The binder, an antibody Fv, covers a surface of helices and loops on an HTH luxR-type domain-containing protein from the Terrabacteria group, where charged side chains surround a small nonpolar patch. Every complex described here is a model, and every binding outcome is predicted from such models rather than measured.

Target: MISLLNGGVMTRQAAARERIAALTAREREVLALVGTGLSNAEIGERLFLVEGTVKVYVSTMLSRLGLKNRVQAAVLAYQAGLVEE

Starting Fv: VH: EVQLQESGPSLVKPSQTLSLTCSVTGDSVSRRFWSWIRKFPGNKLEYMGYIAPGGLTDYHPSLKSRISITRDTSKNQYYLQLNSVTTEDTATYYCARYSLDYWGQGTSVTVSS VL: DIVLTQSPATLSVTPGDSVSLSCRASQSVSNYLHWYQQKSHESPRLLIKYISQLASGIPSRFSGSGSGTDFTLSINSVETEDFGMYFCQQDRQALATFGGGTKLEIK

In silico complex, binder last:
Amino acid sequence: MISLLNGGVMTRQAAARERIAALTAREREVLALVGTGLSNAEIGERLFLVEGTVKVYVSTMLSRLGLKNRVQAAVLAYQAGLVEE
Amino acid sequence: EVQLQESGPSLVKPSQTLSLTCSVTGDSVSRRFWSWIRKFPGNKLEYMGYIAPGGLTDYHPSLKSRISITRDTSKNQYYLQLNSVTTEDTATYYCARYSLDYWGQGTSVTVSS
Amino acid sequence: DIVLTQSPATLSVTPGDSVSLSCRASQSVSNYLHWYQQKSHESPRLLIKYISQLASGIPSRFSGSGSGTDFTLSINSVETEDFGMYFCQQDRQALATFGGGTKLEIK
């Protein structure tokens, strides 16, 4: 991973943005909502998706990004600027 | 019910900055992704960019040097600024929710001397 | 960028005809392909999401099919209110792209 330190290396936000670059538009929305702490049911209500579909989006996204859990996803969402604290 | 409405000038001179406002009701600007799209004469649609809840913006590569999308969450509005316009920027401009399920009415902007 | 190519550019029909509009993607968009209708002086209106799901309030004479790179919007028995522009749109990427459109006009 690229360091966020000085001297031409990427910032933490720039590195996070690069990491999520391959996500679909819908996966970015789901990642942002995970970052706000919403449940899969709440994400489904927000995006007009059934909860089971959201569960698949979350699990697929975690796998593609190499993330172990929703906490790691929330950190990535925050670092990328997808969500406010 | 979600509603979006664009506002701003209909005529802008070349080299000036185009500034548009999208006012949103029935939904929260701070909690969703929001987009700007334009339609050129000849019916070509171009997705210009979006702003995410955390402030992340992504822009069409051809516009990156002169576009800015910002927001004012206290007013439930988000904005388009396009610098250094030319006649090629003449288009109808739309604001829309990121999933493109709700669109504003559109505002026609002509860039002319 | 994923390029969406729509054909034909113009389709002239009589009300009551059934028609199909084509959209081809330069690379797979999976199921992230949507269809919009735009009538004169109106904003685009979502017709079909995710290839084949009818949007709320859209008549059942509209249907969508396809997969991967080849997609079709079908209108069974065109009505006079259906004339206008039709666009496909993909959001497999963070920045959406649109097809060039098909104009459906009265013969």
């Amino acid at each position: 991973m690229i360091s966020l330190l000085n001297g031409g290396v990427m910032t933490r936000q720039a590195a996070a943005r690069e990491r999520i670059a391959a996500l679909t538009a819908r996966e970015r929305e789901v990642l942002a909502l995970v970052g706000t702490g919403l449940s899969n049911a709440e994400i489904g209500e927000r995006l007009f998706l059934v909860e089971g579909t959201v569960k698949v989006y979350v699990s697929t996204m975690l796998s593609r990004l190499g993330l172990k859990n929703r906490v790691q996803a929330a950190v990535l969402a925050y670092q990328a600027g997808l969500v406010e604290e | 019910e979600v509603q979006l409405q664009e506002s701003g000038p209909s005529l802008v001179k070349p080299s000036q900055t185009l500034s548009l406002t999208c006012s949103v009701t029935g939904d929260s600007v701070s909690r969703r992704f929001w987009s700007w799209i334009r339609k050129f004469p000849g019916n070509k649609l171009e997705y210009m960019g979006y702003i995410a809840p955390g402030g992340l913006t992504d822009y069409h590569p051809s516009l990156k040097s002169r576009i800015s999308i910002t927001r004012d969450t206290s007013k439930n509005q988000y904005y388009l600024q396009l610098n250094s316009v030319t006649t090629e920027d003449t288009a109808t401009y739309y604001c829309a929710r990121y999933s493109l399920d709700y669109w504003g009415q559109g505002t026609s902007v002509t860039v002319s001397s | 960028d994923i390029v969406l190519t729509q054909s034909p550019a113009t389709l002239s029909v009589t009300p009551g005809d059934s028609v199909s509009l084509s959209c081809r993607a330069s690379q797979s968009v999976s199921n992230y392909l949507h269809w919009y209708q735009q009538k004169s002086h109106e904003s685009p209106r979502l017709l079909i999401k995710y290839i084949s799901q009818l949007a709320s309030g859209i008549p059942s004479r509209f249907s969508g099919s396809g997969s991967g790179t080849d997609f079709t919007l079908s209108i069974n028995s065109v009505e006079t209110e259906d004339f206008g522009m039709y666009f496909c749109q993909q959001d497999r990427q963070a920045l959406a792209t649109f097809g060039g459109g098909t104009k459906l006009e009265i013969k």

Binder residues carry H: (heavy) or L: (light), target residues have no prefix, and numbering is sequential along each chain, not by an antibody scheme. At the start, H:F33 lies against R28, E29, A32 and L82, while CDR-H2 makes backbone hydrogen bonds to G81 and L82. H:Y50 and H:D58 engage R28, and the light chain meets the stretch from T24 to R28. Each mutant is built on and compared with the template, the best design so far.

The first mutant combines H:Y98F and L:Y32D, and predicted affinity rises. In CDR-H3, H:F98 rests on A25 and E29 as the tyrosine did, so the hydroxyl appears dispensable. In CDR-L1, the short L:D32 gives up most of the ring's contact with T24. These contacts do not explain the gain. Both edits enter the template.

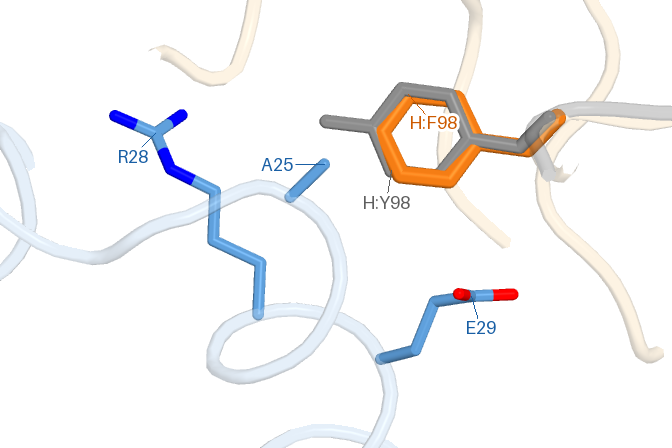
H:Y98F beside A25, R28 and E29, with the old side chain gray, the new one orange and target residues blue. The close-ups each come from a single predicted structure, whose polar contacts are dashed; the discussion ignores those that don't recur across predictions.

H:R32H, H:G54Y and L:R92L together are predicted to diminish binding sharply. No reliable complex emerges, so new contacts are unknown. In the template, H:R32 sits near the like-charged R46, L:R92 leans on T24, and the H:G54 backbone bonds to G81 and L82. A tyrosine may crowd that close approach.

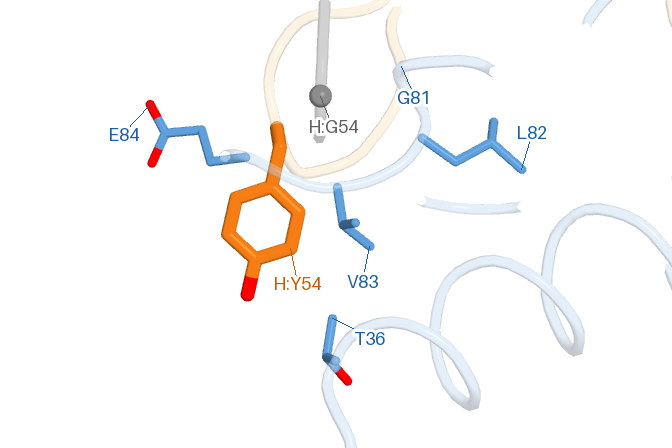
H:G54Y with target residues T36 and G81 through E84.

With H:Y50A and L:Q93M, predicted affinity falls steeply, and the model cannot place the Fv with confidence. L:Q93 only grazes A25, whereas H:Y50 hydrogen-bonds to R28. Alanine cannot make that side-chain bond, so it is the likelier cause.

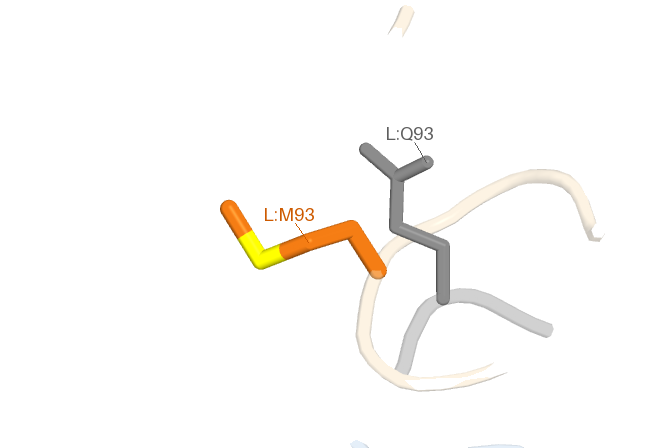
L:Q93M overlaid on the template's pose, with no target residue near enough to draw.

Pairing H:G54D with L:Y50H brings a large fall in predicted affinity and an uncertain pose. Aspartate adds bulk and charge where glycine meets the target backbone, and histidine shortens the CDR-L2 side chain that reaches R26. Either could be responsible.

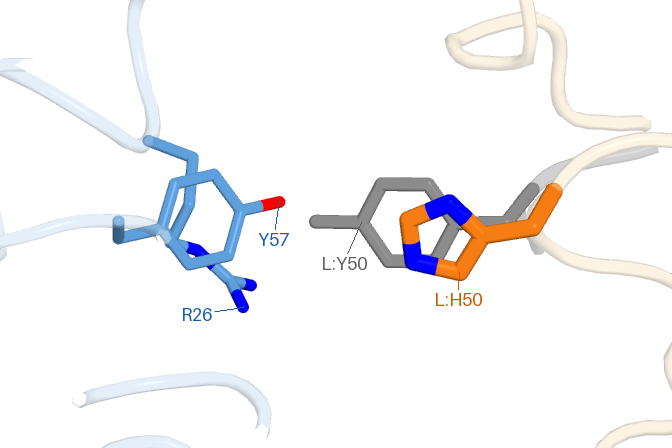
L:Y50H overlaid on the template's pose, near R26 and Y57.

L:S30G with L:D91S is predicted to boost binding. Position L:30 has no lasting target contact before or after. In CDR-L3, L:S91 keeps the backbone hydrogen bond to A25 but no longer nestles against it, and H:D58 gains a salt bridge to R17. Removing a carboxylate from beside nonpolar A25 may lower the cost of shedding water. The pair is carried forward.

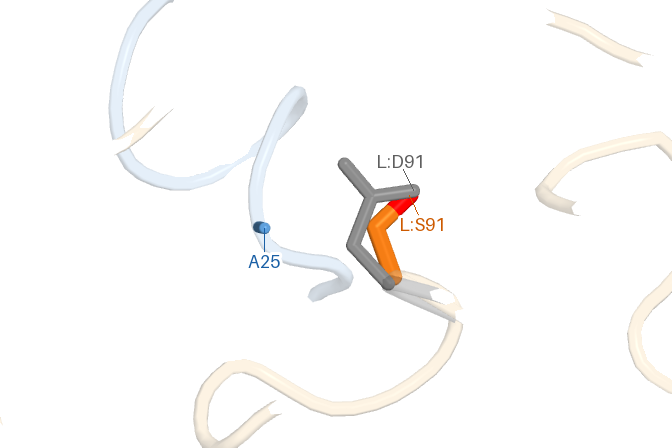
L:D91S next to A25.

For H:R32E, H:D58E and L:Q93T, predicted affinity rises. In CDR-H1, an arginine that just brushed R46 becomes a glutamate that forms a salt bridge with it, plausibly the main benefit. H:E58 holds R28 but releases R17, and L:T93 remains marginal at A25. H:S30 gains a hydrogen bond to E84, while H:G54 and H:L56 lose their hold on L82. This mutant becomes the template.

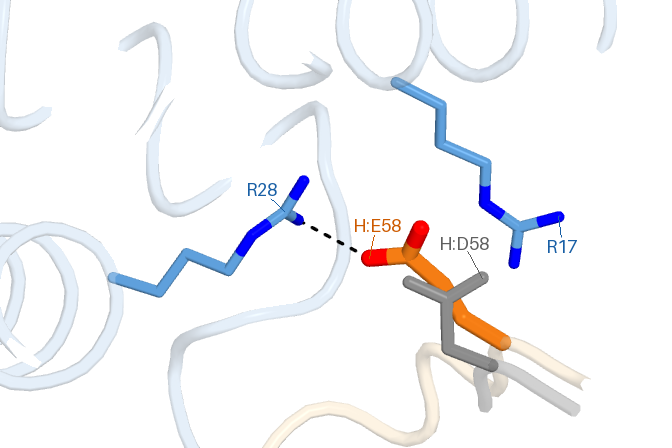
H:D58E with R17 and R28.

The set H:F33A, H:T57I and L:Y50V is predicted to diminish binding greatly, and yields no dependable pose. H:T57 hardly reaches R17, but H:F33 covers E29, A32 and L82, and L:Y50 lies along R26. Losing both rings probably leaves too little surface to hold the complex together.

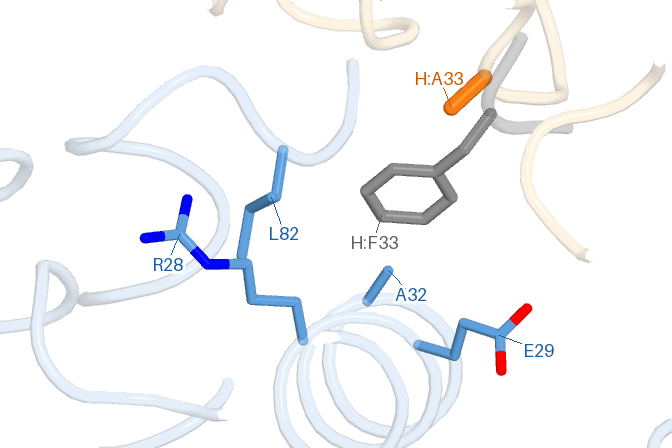
H:F33A amid R28, E29, A32 and L82.

Predicted affinity falls with H:E32H and L:D32E. The histidine only skims R46, so that salt bridge is gone, as is the bond from H:S30 to E84. The longer L:E32 reaches T24, H:R71 pairs with E84, and H:G54 and L:R92 bond to the backbone of L82 and A22, respectively. That these gains fail to compensate suggests the charge pair at R46 matters.

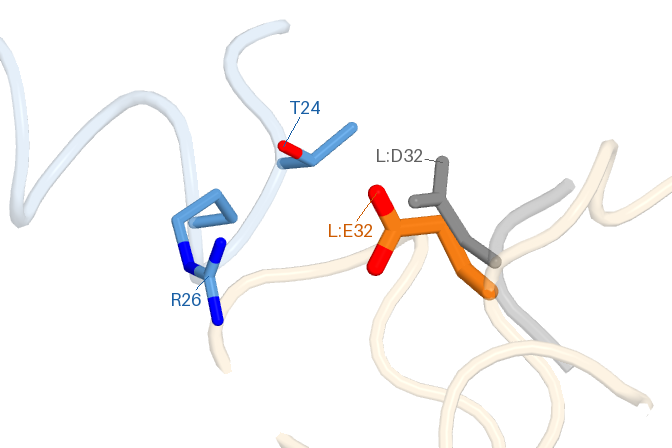
L:D32E near T24 and R26.

Combining H:F33W, H:Y50N and H:G54S makes predicted affinity fall a long way, with no trustworthy complex to inspect. The edits enlarge the ring over A32 and L82, shorten the hydrogen-bond partner of R28, and add a side chain beside G81. Their effects cannot be separated.

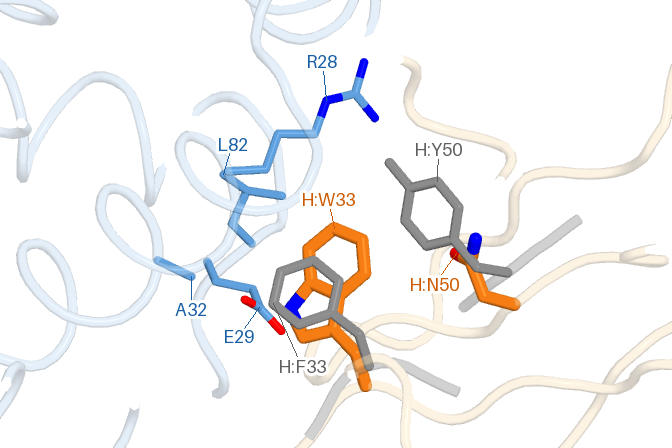
H:F33W and H:Y50N with R28, E29, A32 and L82.

H:G54L plus L:A94D is predicted to diminish binding severely, and the binding mode is unresolved. L:A94 lies against R28, where an aspartate might seem complementary, but burying a carboxylate is costly without good pairing geometry. Alternatively, leucine may disturb the backbone approach to G81.

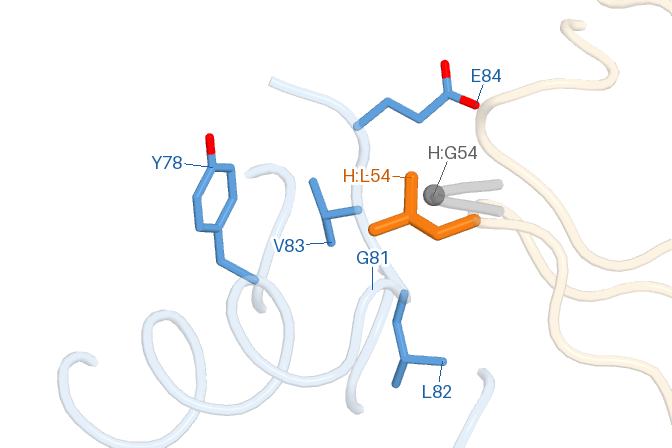
H:G54L with Y78 and G81 through E84.

Under H:F33W and L:T93L, predicted affinity falls sharply. The tryptophan keeps the contacts with E29, A32 and L82 and adds R28, while L:L93 stays as peripheral to A25 as the threonine. The contacts offer no clear explanation, though the larger ring may strain a site that fits phenylalanine.

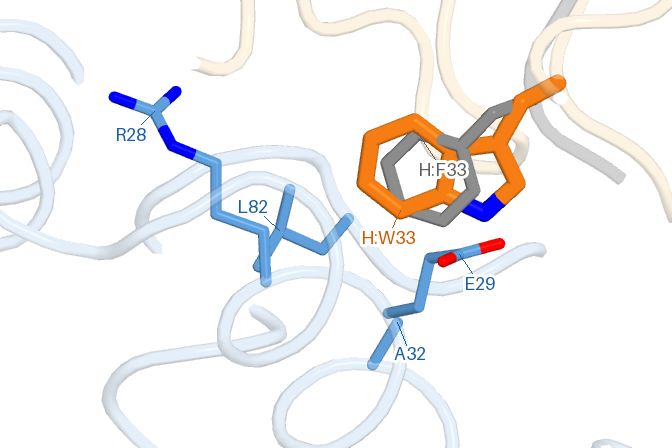
H:F33W among R28, E29, A32 and L82.

The triple mutant H:G55E, H:L56T and L:A94W is predicted to diminish binding. Both CDR-H2 positions lose their backbone hydrogen bonds to G81. H:T56 still touches R17 and G81, and now bonds to Q13 and the A80 backbone. L:W94 takes the alanine's place against R28, and H:E58 switches from R28 to R17. The new bonds seem a poor exchange for the old ones.

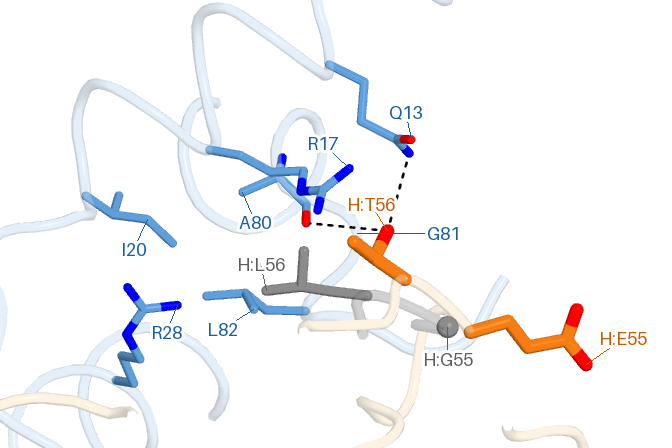
H:L56T and H:G55E with Q13, R17, I20, R28 and A80 through L82.

H:L56I with L:D32E gives a steep fall in predicted affinity. Isoleucine still lies on R17 and G81, but neither it nor H:G55 keeps its backbone bond to G81. Like threonine, it branches at the β-carbon, which may distort the loop. L:E32 again reaches T24, and L:R92 bonds to the A22 backbone while approaching the like-charged R64, so the light chain may share the blame.

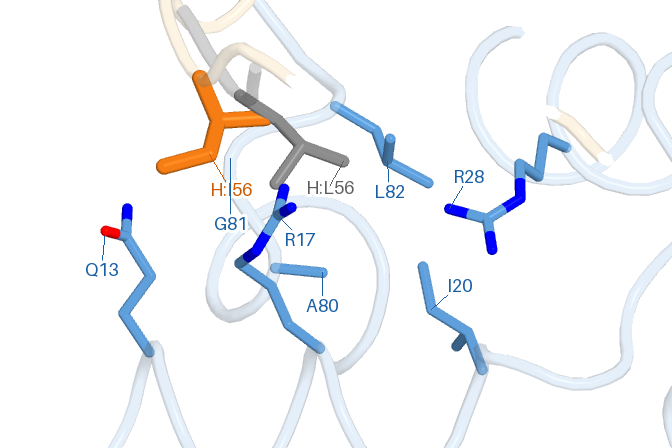
H:L56I with Q13, R17, I20, R28 and A80 through L82.

When H:F33I joins H:Y50L, predicted affinity falls heavily and no convincing pose remains. Both replacements are hydrophobic, but isoleucine lacks the flat face that covers A32 and L82, and leucine has no hydroxyl for R28. Hydrophobicity alone seems insufficient.

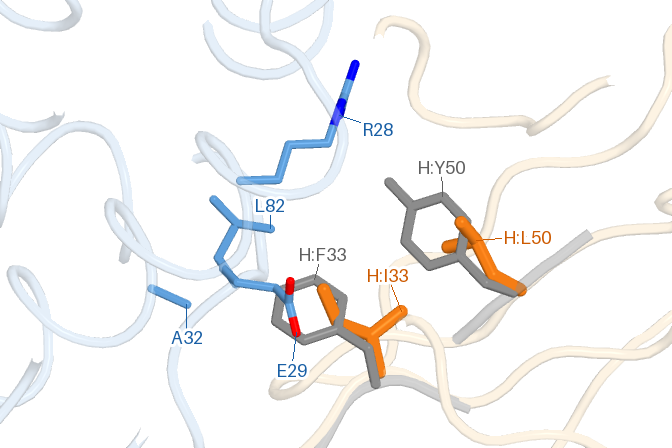
H:F33I and H:Y50L overlaid on the template's pose, with R28, E29, A32 and L82.

H:Y50D, H:G54Y and L:S91Y are predicted to diminish binding drastically, leaving the Fv's placement in doubt. Aspartate matches the charge of R28 but may be too short to replace tyrosine. The new rings occupy positions whose backbones bond to G81 and A25, where room is probably scarce.

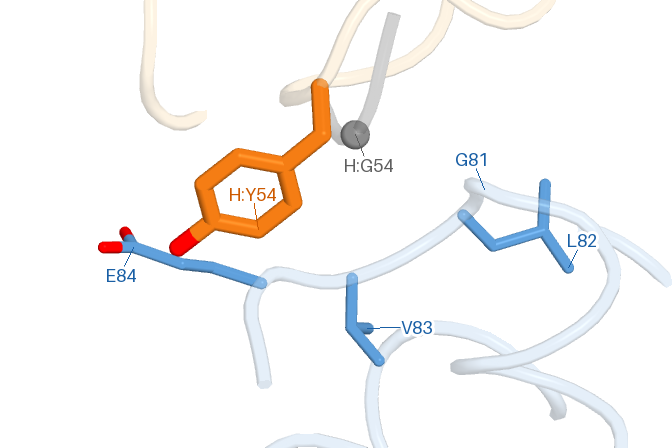
H:G54Y with G81, L82, V83 and E84.

With H:E58W and L:S91N, predicted affinity falls far below the template's, and the model settles on no firm pose. Tryptophan cannot form the salt bridge to R28, and asparagine restores aspartate-like bulk beside A25. The lost charge pair is a plausible cause, though it is not isolated.

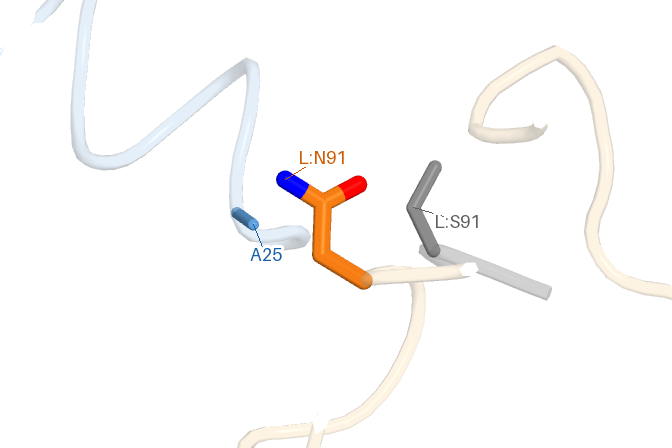
L:S91N beside A25.

The best design overall is the template carrying H:R32E, H:D58E, H:Y98F, L:S30G, L:Y32D, L:D91S and L:Q93T. Its modeled interface is confident, and its predicted affinity is far above that of the starting Fv.

Final Fv: VH: EVQLQESGPSLVKPSQTLSLTCSVTGDSVSREFWSWIRKFPGNKLEYMGYIAPGGLTEYHPSLKSRISITRDTSKNQYYLQLNSVTTEDTATYYCARFSLDYWGQGTSVTVSS VL: DIVLTQSPATLSVTPGDSVSLSCRASQSVGNDLHWYQQKSHESPRLLIKYISQLASGIPSRFSGSGSGTDFTLSINSVETEDFGMYFCQQSRTALATFGGGTKLEIK

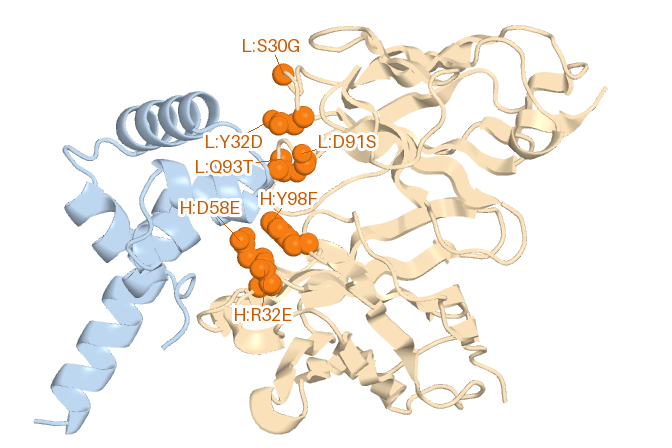
The whole final complex, with the target pale blue, the binder pale orange and side chains that differ from the start as orange spheres.

For this target, the predictions favor a close-fitting aromatic core with acidic partners for the surrounding arginines, with the caveat that every edit was tested alongside others. They favor phenylalanine at H:33 over E29, A32 and L82, and at H:98 over A25 and E29. R28 is best served by tyrosine at H:50, a carboxylate at H:58 and alanine at L:94. Glutamate at H:32 suits R46, tyrosine at L:50 suits R26, and a small serine at L:91 keeps the backbone bond to A25. Glycines at H:54 and H:55, followed by leucine at H:56, preserve the backbone bonds to G81.

The predictions disfavor any side chain tried at H:54, β-branching at H:56, resizing H:F33, replacing either H:Y50 or L:Y50, and giving up the acids facing R28 and R46. Extra contacts do not appear to repay the loss of these salt bridges or backbone bonds.